# Changing a nanobody against a TPR repeat protein

The target is a TPR repeat protein from an uncultured bacterium.

Target sequence: MKMTINLRKVLFFLLTLCLIGSAYAQDTALKEAEVAYTKEDYAKAIELYEGILKSNGESAAVYYNLGNTYYKAGKIAPAILNYERCLLLDPGDSDARFNLQMARQKTRAGW

Starting nanobody, numbered sequentially along the chain: DVQLVESGGGLVQPGGSLRLSCAASESISPFAPMAWYRQGPGEQRELVAVINFADTTKYADSVKGRFTISRDNAKNMVYLLMSNLRPEDTAVYYCNRYRKGPWGQGTQVTVSS

Folding the sequences together gives this model.
């Protein structure tokens, strides 16, 4: 007796494999971004963090790291944007709130 | 879990200096604000110094001008340089992520003649 392959089960299995692979790729990219940041390669760290957001969706933790990375790169407006996005997802993040206030004070220094 | 090991404490005379070190068992996020705390005999643990990802620092009023917190992300280290030490600085000193636990063993600093 031949077993009939159910197309719905095959599609569900393939979808599950894609989700597992995507999560694994995200973990690798997060590690690479942190290494780039630690080596002060902020352009590469930004590229990697933005790639994670594009591929895997929004994350408060990634927005926080991206905000810090933009800040260190001297790009204060994108830093503020990313801290604000972090706080939309996680309003209780006191580190993000402190860093947002710090970044906003830098924009006022040009008064 | 990352383990933080404090070292560099000891017995020192008033007016002396010590440099405390905080080593992590593995890489700590460079984005995490780090802090030194202390707990004297019969006292509550208090915040001493904080350093954030951008090297912005804060200090307790009791140590301003005498203590300097710093970090070296490449070496995965946090430091506390203590100068002009006083008997009231006698405490166990702890390093941790700012506003996080759990606590390690700490390093004892004793300021006595």
């Amino acid at each position: 007796m031949k077993m009939t392959i159910n197309l719905r089960k095959v599609l569900f299995f393939l979808l599950t494999l894609c989700l597992i692979g995507s999560a694994y790729a995200q973990d690798t990219a997060l590690k690479e971004a942190e290494v780039a940041y630690t080596k002060e390669d902020y352009a590469k760290a930004i590229e990697l963090y933005e790639g994670i957001l594009k591929s895997n969706g929004e994350s408060a933790a990634v927005y926080y790291n991206l905000g810090n990375t933009y800040y260190k790169a001297g790009k204060i407006a994108p830093a503020i944007l990313n801290y604000e996005r972090c706080l939309l997802l996680d309003p209780g993040d006191s580190d993000a709130r402190f860093n947002l206030q710090m970044a906003r004070q830098k924009t006022r220094a040009g008064w | 879990d990352v383990q933080l090991v404090e070292s560099g404490g000891g017995l020192v005379q008033p007016g002396g200096s010590l440099r405390l070190s905080c080593a992590a068992s593995e890489s700590i996020s460079p984005f995490a604000p780090m802090a030194w705390y202390r707990q004297g005999p019969g006292e509550q643990r208090e915040l001493v110094a904080v350093i954030n990802f951008a090297d912005t620092t804060k200090y307790a009023d009791s140590v301003k001008g005498r203590f300097t917190i710093s970090r070296d992300n490449a070496k995965n280290m946090v430091y506390l340089l203590m100068s002009n030490l006083r008997p009231e600085d006698t405490a166990v000193y702890y390093c941790n992520r700012y506003r996080k636990g759990p606590w390690g063993q700490g390093t004892q600093v004793t300021v006595s003649s």

All structures and outcomes here come from computed predictions rather than measurements.

## T56->D

According to the structural model, T56->D leaves binding to the target about the same. In the binder's CDR2, T56 only grazes target M102, whereas aspartate lies against target Y71 and hydrogen-bonds to it. Binder V50 and N52 also gain contacts, but F31 loses target Y49 and F53 loses target M102. Gains and losses may cancel, and the starting design remains the template.

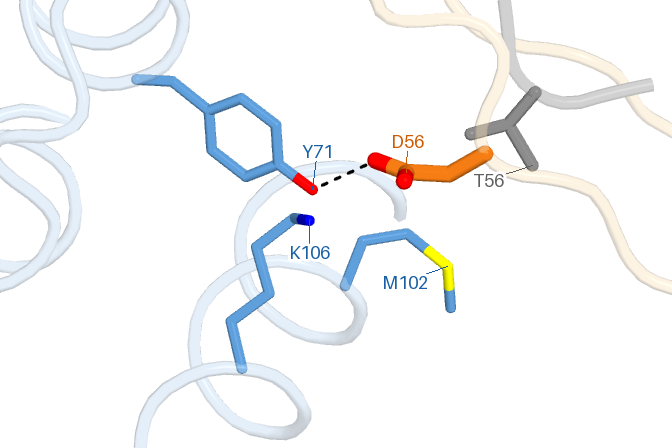
T56->D near target Y71, M102 and K106, with the old side chain gray, the new one orange and target residues blue. Here and below, any dashes link polar atoms that lie close in one sampled model; the text counts only contacts that most of the models share.

## S29->G

Modeling suggests that, upon S29->G, the binder gains affinity for the target. Serine and glycine at this CDR1 position both just brush target E34, so the differences lie elsewhere. Binder N52 and T56 now rest on target F98, and N52 hydrogen-bonds to target N99, although F31 loses target Y49. Glycine allows backbone angles that other residues resist, which may help the loops settle. This candidate becomes the template.

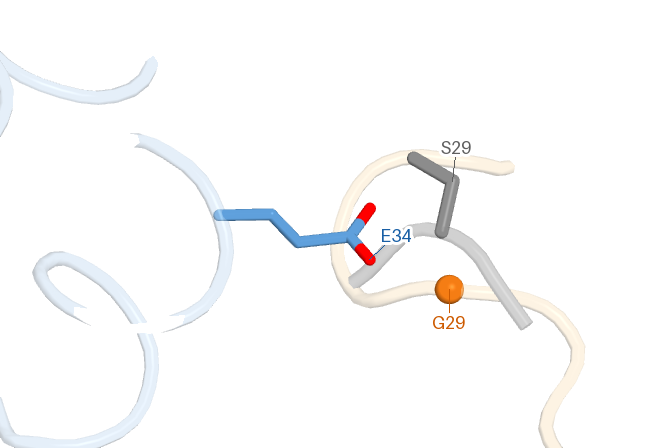
S29->G beside target E34.

## F31->L

If F31->L is introduced, the predicted verdict for binding is severe impairment. In CDR1, F31 sits against target Y37, N65 and N68, while its backbone hydrogen-bonds to target Y64. Leucine keeps those side-chain contacts but loses the hydrogen bond. A flat ring probably fills this space and positions the backbone better than a branched side chain does. The template keeps F31.

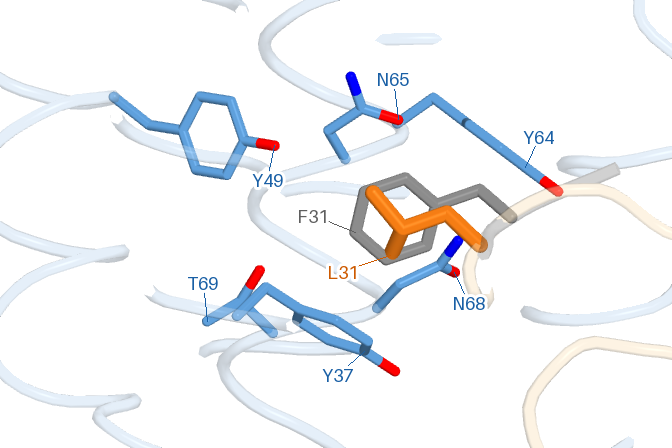
F31->L among target Y37, Y49, Y64, N65, N68 and T69.

## F31->S

F31->S on the target: probable impairment, and a large one. The candidate has no reliable predicted placement, so its contacts cannot be read. Serine is presumably too small to cover the surface that the ring occupies against target Y37, N65 and N68. The change is dropped.

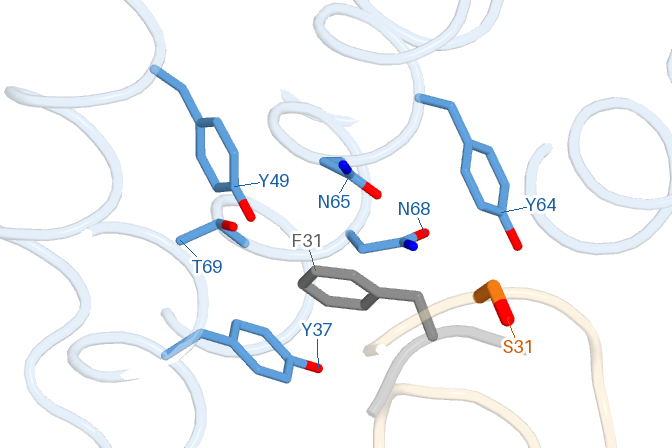
F31->S with target Y37, Y64, N65, N68 and their neighbors.

## G29->T

With G29->T, the binder is expected to bind much less tightly. Glycine skims target E34, but threonine makes no consistent contact. Its neighbors rearrange: binder P30 gives up target E34 and forms a backbone hydrogen bond to target Y37, while F31 gains target E34 and loses N68. Binder N52 loses its hydrogen bond to target N99, and binder R71 comes near the similarly charged target K72.

Threonine branches close to the backbone and may restrict a loop that benefits from glycine's freedom. G29 stays.

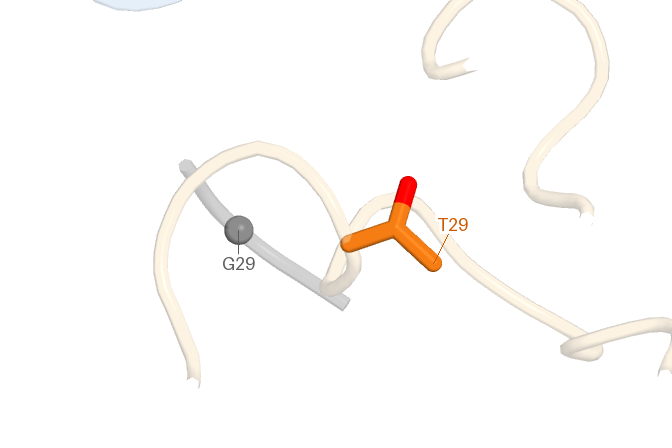
G29->T, with the old binder laid onto the new pose and no target residue close enough to draw.

## F31->N

According to the structural model, F31->N greatly decreases binding to the target. No dependable pose emerges to replace the fit of F31 against target Y37, N65 and N68. An amide might seem a natural partner for those asparagines, but like leucine and serine it lacks the broad aromatic face that this site appears to favor. The template is unchanged.

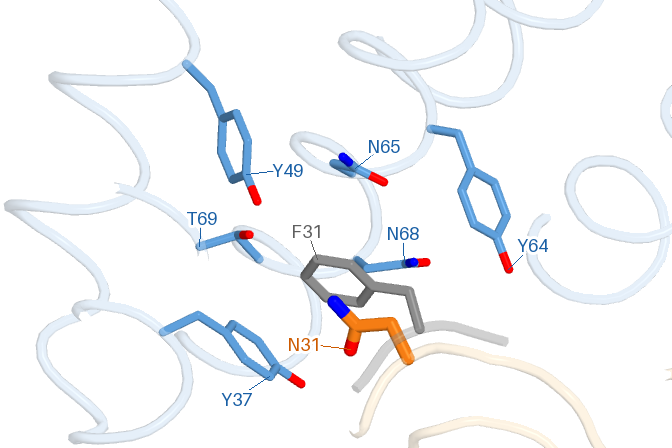
F31->N laid onto the earlier design's pose, near target Y37, Y64, N65 and N68.

## F53->W

Modeling suggests that, upon F53->W, the binder loses much of its affinity for the target. F53, in CDR2, nestles among target N68, Y71, K72, N99 and M102. With tryptophan, the binder's position becomes uncertain. The fused rings may be too large for such an enclosed spot, and the change is discarded.

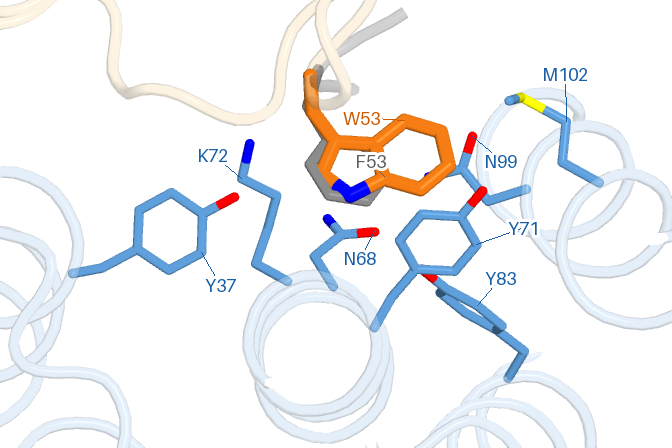
F53->W among target N68, Y71, K72, N99 and M102.

## F53->H

If F53->H is introduced, the predicted verdict for binding is improvement. Histidine gives up phenylalanine's contacts with target K72 and M102, but still lies against N68 and Y71. It also hydrogen-bonds to target N99 and to the backbone of target N68. A smaller ring with nitrogen atoms seems to suit this partly polar site, since it can satisfy groups that phenylalanine only covers.

Nearby, binder P33 and V50 gain contact with target F98, while T56 trades its F98 contact for a hydrogen bond to target Y71. Binder R99 loses its hydrogen bond to target S94. The template now carries G29 and H53.

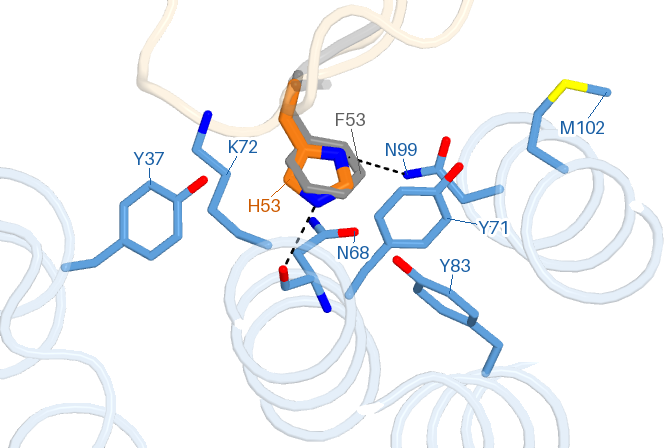
F53->H with target N68, Y71, K72, N99 and M102.

## Y98->R

Y98->R on the target: probable impairment, by a wide margin. The binder's Y98, in CDR3, rests against target S94 and F98. Arginine exchanges those contacts for a salt bridge with target D95, and binder R99 also loses touch with target S94. Exposed charges are already well solvated by water, so pairing them may not repay the loss of aromatic packing. Y98 stays.

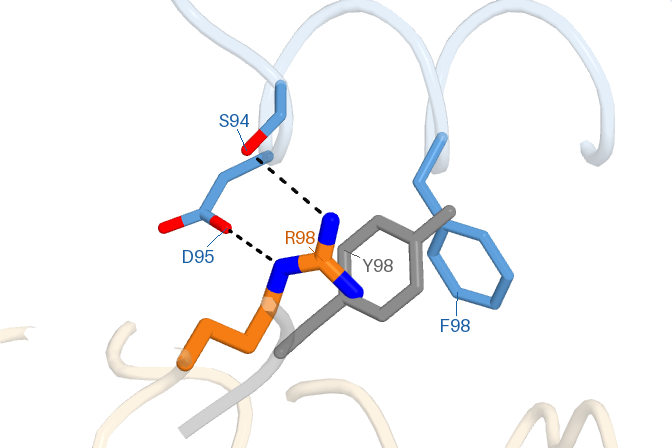
Binder Y98->R beside target S94, D95 and F98.

## T56->W

With T56->W, the binder is expected to bind far less tightly. In the current template, T56 hydrogen-bonds to target Y71 and touches target M102. The tryptophan candidate yields no trustworthy pose. Losing the hydroxyl may matter, as may the shape of the rigid ring system, but the two cannot be separated here. The change is not kept.

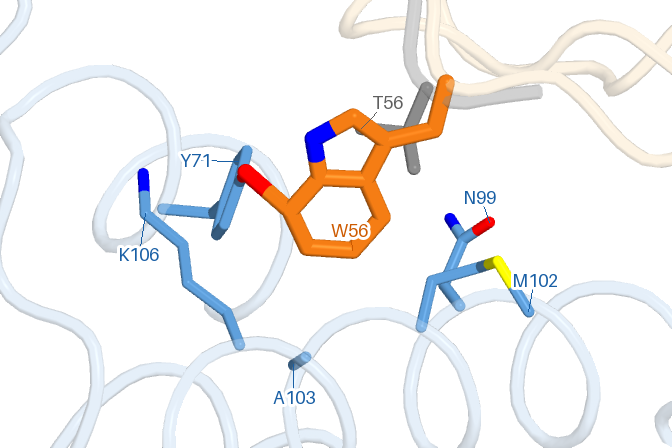
T56->W near target Y71, N99, M102 and K106.

## N52->L

According to the structural model, N52->L sharply decreases binding to the target. In CDR2, N52 lies on target F98 and hydrogen-bonds to target N99. Leucine touches target D95 and F98 but cannot form that bond, and the whole binder shifts.

CDR2 gains contacts, including a salt bridge from binder D55 to target K72. In CDR1, however, P30 leaves target E34 and Y37, and F31 loses its backbone bond to target Y64. The asparagine probably helps align the binder so that both loops engage together, and the template retains it.

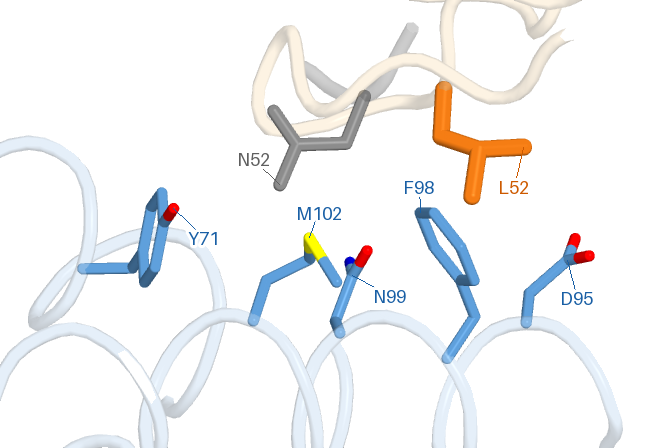
N52->L with target Y71, D95, F98, N99 and M102.

## T56->I

Modeling suggests that, upon T56->I, the binder loses a great deal of affinity for the target. The candidate has no convincing placement. Isoleucine shares threonine's branching but cannot reproduce its side-chain hydrogen bond to target Y71. Since aspartate is tolerated in the starting design, polarity seems to matter more here than extra nonpolar surface beside target M102. T56 stays.

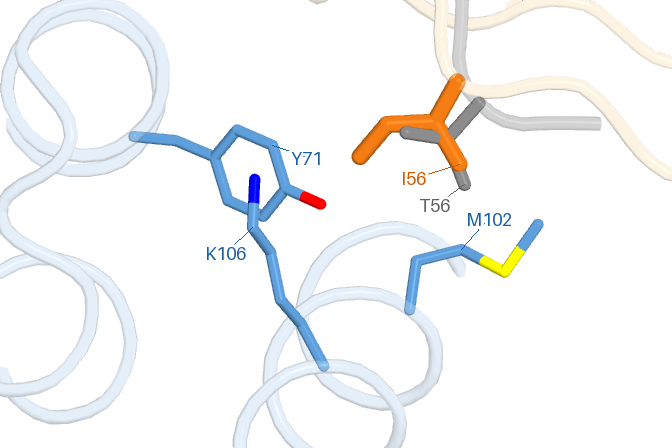
T56->I near target Y71, M102 and K106.

## H53->Y

If H53->Y is introduced, the predicted verdict for binding is major impairment. Histidine hydrogen-bonds to target N99 and the N68 backbone, whereas tyrosine leaves the binding pose unresolved. Tyrosine can form hydrogen bonds too, but its hydroxyl projects beyond a ring already larger than histidine's. Together with the tryptophan result, this suggests a size limit near that of phenylalanine. The template keeps H53.

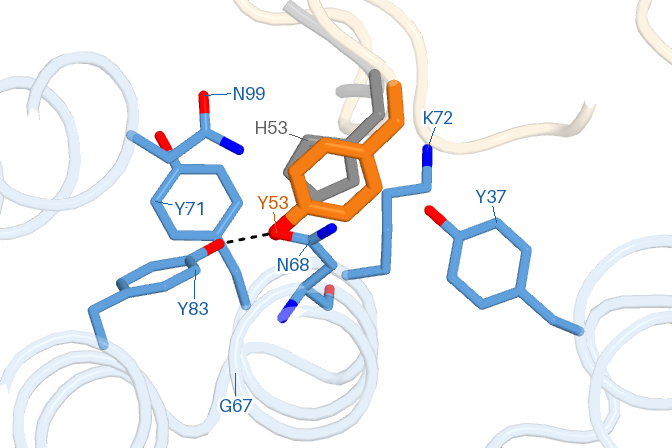
H53->Y among target Y37, N68, Y71, K72, Y83 and N99.

## V50->F

V50->F on the target: probable impairment, and a severe one. V50, at the base of CDR2, touches target F98. A phenylalanine could in principle stack on that ring, yet no credible complex is predicted. The larger side chain may crowd a surface that binder P33, N52 and Y98 also use. The change is set aside.

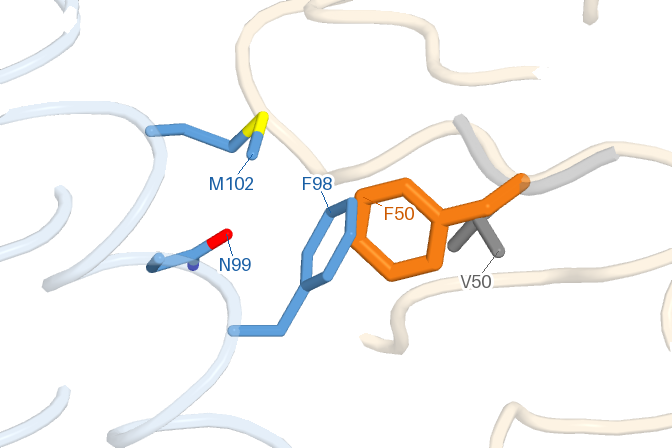
V50->F laid onto the earlier design's pose, beside target F98, N99 and M102.

## T56->Y

With T56->Y, the binder is expected to bind about as tightly. Tyrosine gives up threonine's hydrogen bond to target Y71, keeps the contact with M102, reaches F98 and hydrogen-bonds to target Q105. Binder H53 gains target K72 but loses Y71 and its bond to N99, and binder P33 loses target F98.

The exchange appears even, so T56 stays. Bulk alone evidently does not rule out a residue here: the tolerated side chains all carry an oxygen that can find a hydrogen-bond partner.

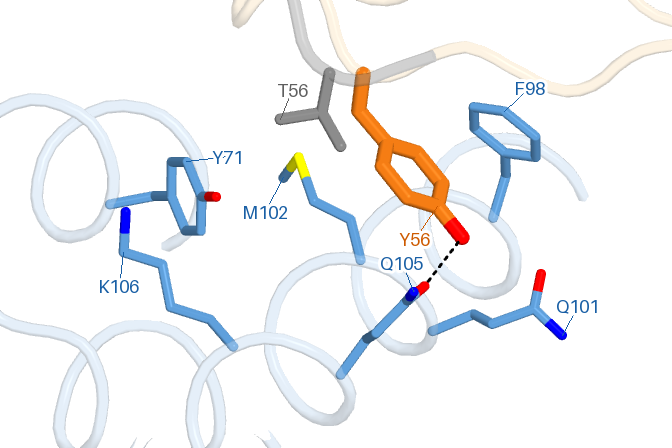
T56->Y with target Y71, F98, M102 and Q105.

## P33->V

According to the structural model, P33->V increases binding to the target. Both residues at this CDR1 position sit against target D95 and F98, but valine adds a backbone hydrogen bond to D95. Proline has no backbone NH to donate, so valine plausibly frees that group while keeping a compact nonpolar side chain. Binder R97 also gains a salt bridge with target D95, and A54 meets target K72. This candidate becomes the template.

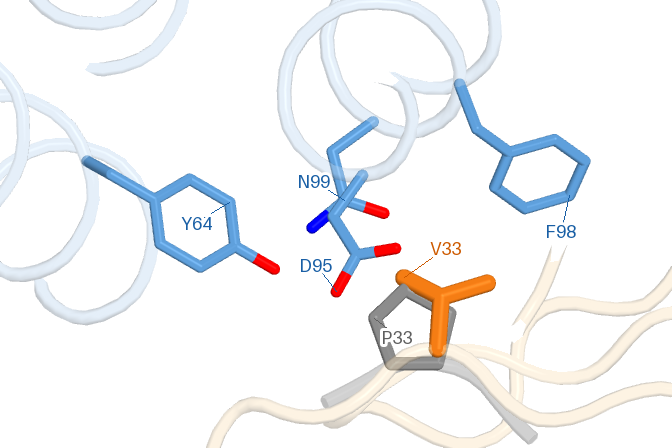
P33->V beside target Y64, D95, F98 and N99.

## The resulting design

The best design combines S29->G, F53->H and P33->V. It is predicted to bind far better than the starting nanobody, with a confidently modeled interface.

Final sequence: DVQLVESGGGLVQPGGSLRLSCAASESIGPFAVMAWYRQGPGEQRELVAVINHADTTKYADSVKGRFTISRDNAKNMVYLLMSNLRPEDTAVYYCNRYRKGPWGQGTQVTVSS

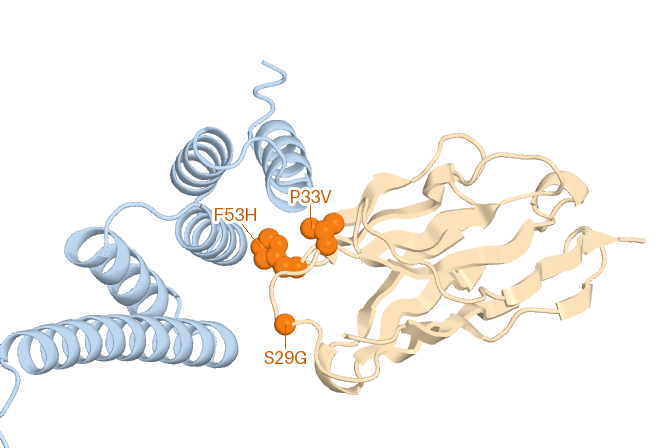
The whole final complex, with the target pale blue, the binder pale orange and side chains that differ from the start as orange spheres.

## What this target wants from a binder

In CDR1, the predictions favor phenylalanine at binder position 31, against target Y37, N65 and N68, with its backbone bonded to target Y64. Leucine, serine and asparagine all fare far worse. Binder P30 covers target E34 and Y37, and position 29 does best as flexible glycine and poorly as threonine. Position 33 favors valine over proline, probably because its backbone can bond to target D95.

In CDR2, the predictions favor compact polar residues. Binder N52 and H53 both hydrogen-bond to target N99, and H53 also bonds to the target's N68 backbone. Leucine at 52 and tryptophan or tyrosine at 53 are best avoided. Position 56 accepts threonine, aspartate or tyrosine, each with a hydrogen bond to the target, but does poorly with isoleucine or tryptophan.

Target F98 is a shared packing surface for binder V33, V50, N52, K58 and Y98. Here the predictions favor valine over the larger phenylalanine at binder position 50, and tyrosine over arginine at CDR3 position 98. A salt bridge to target D95 accompanies a predicted gain when binder R97 supplies it with that packing intact, but giving up the aromatic ring of Y98 for one is predicted to be a poor trade.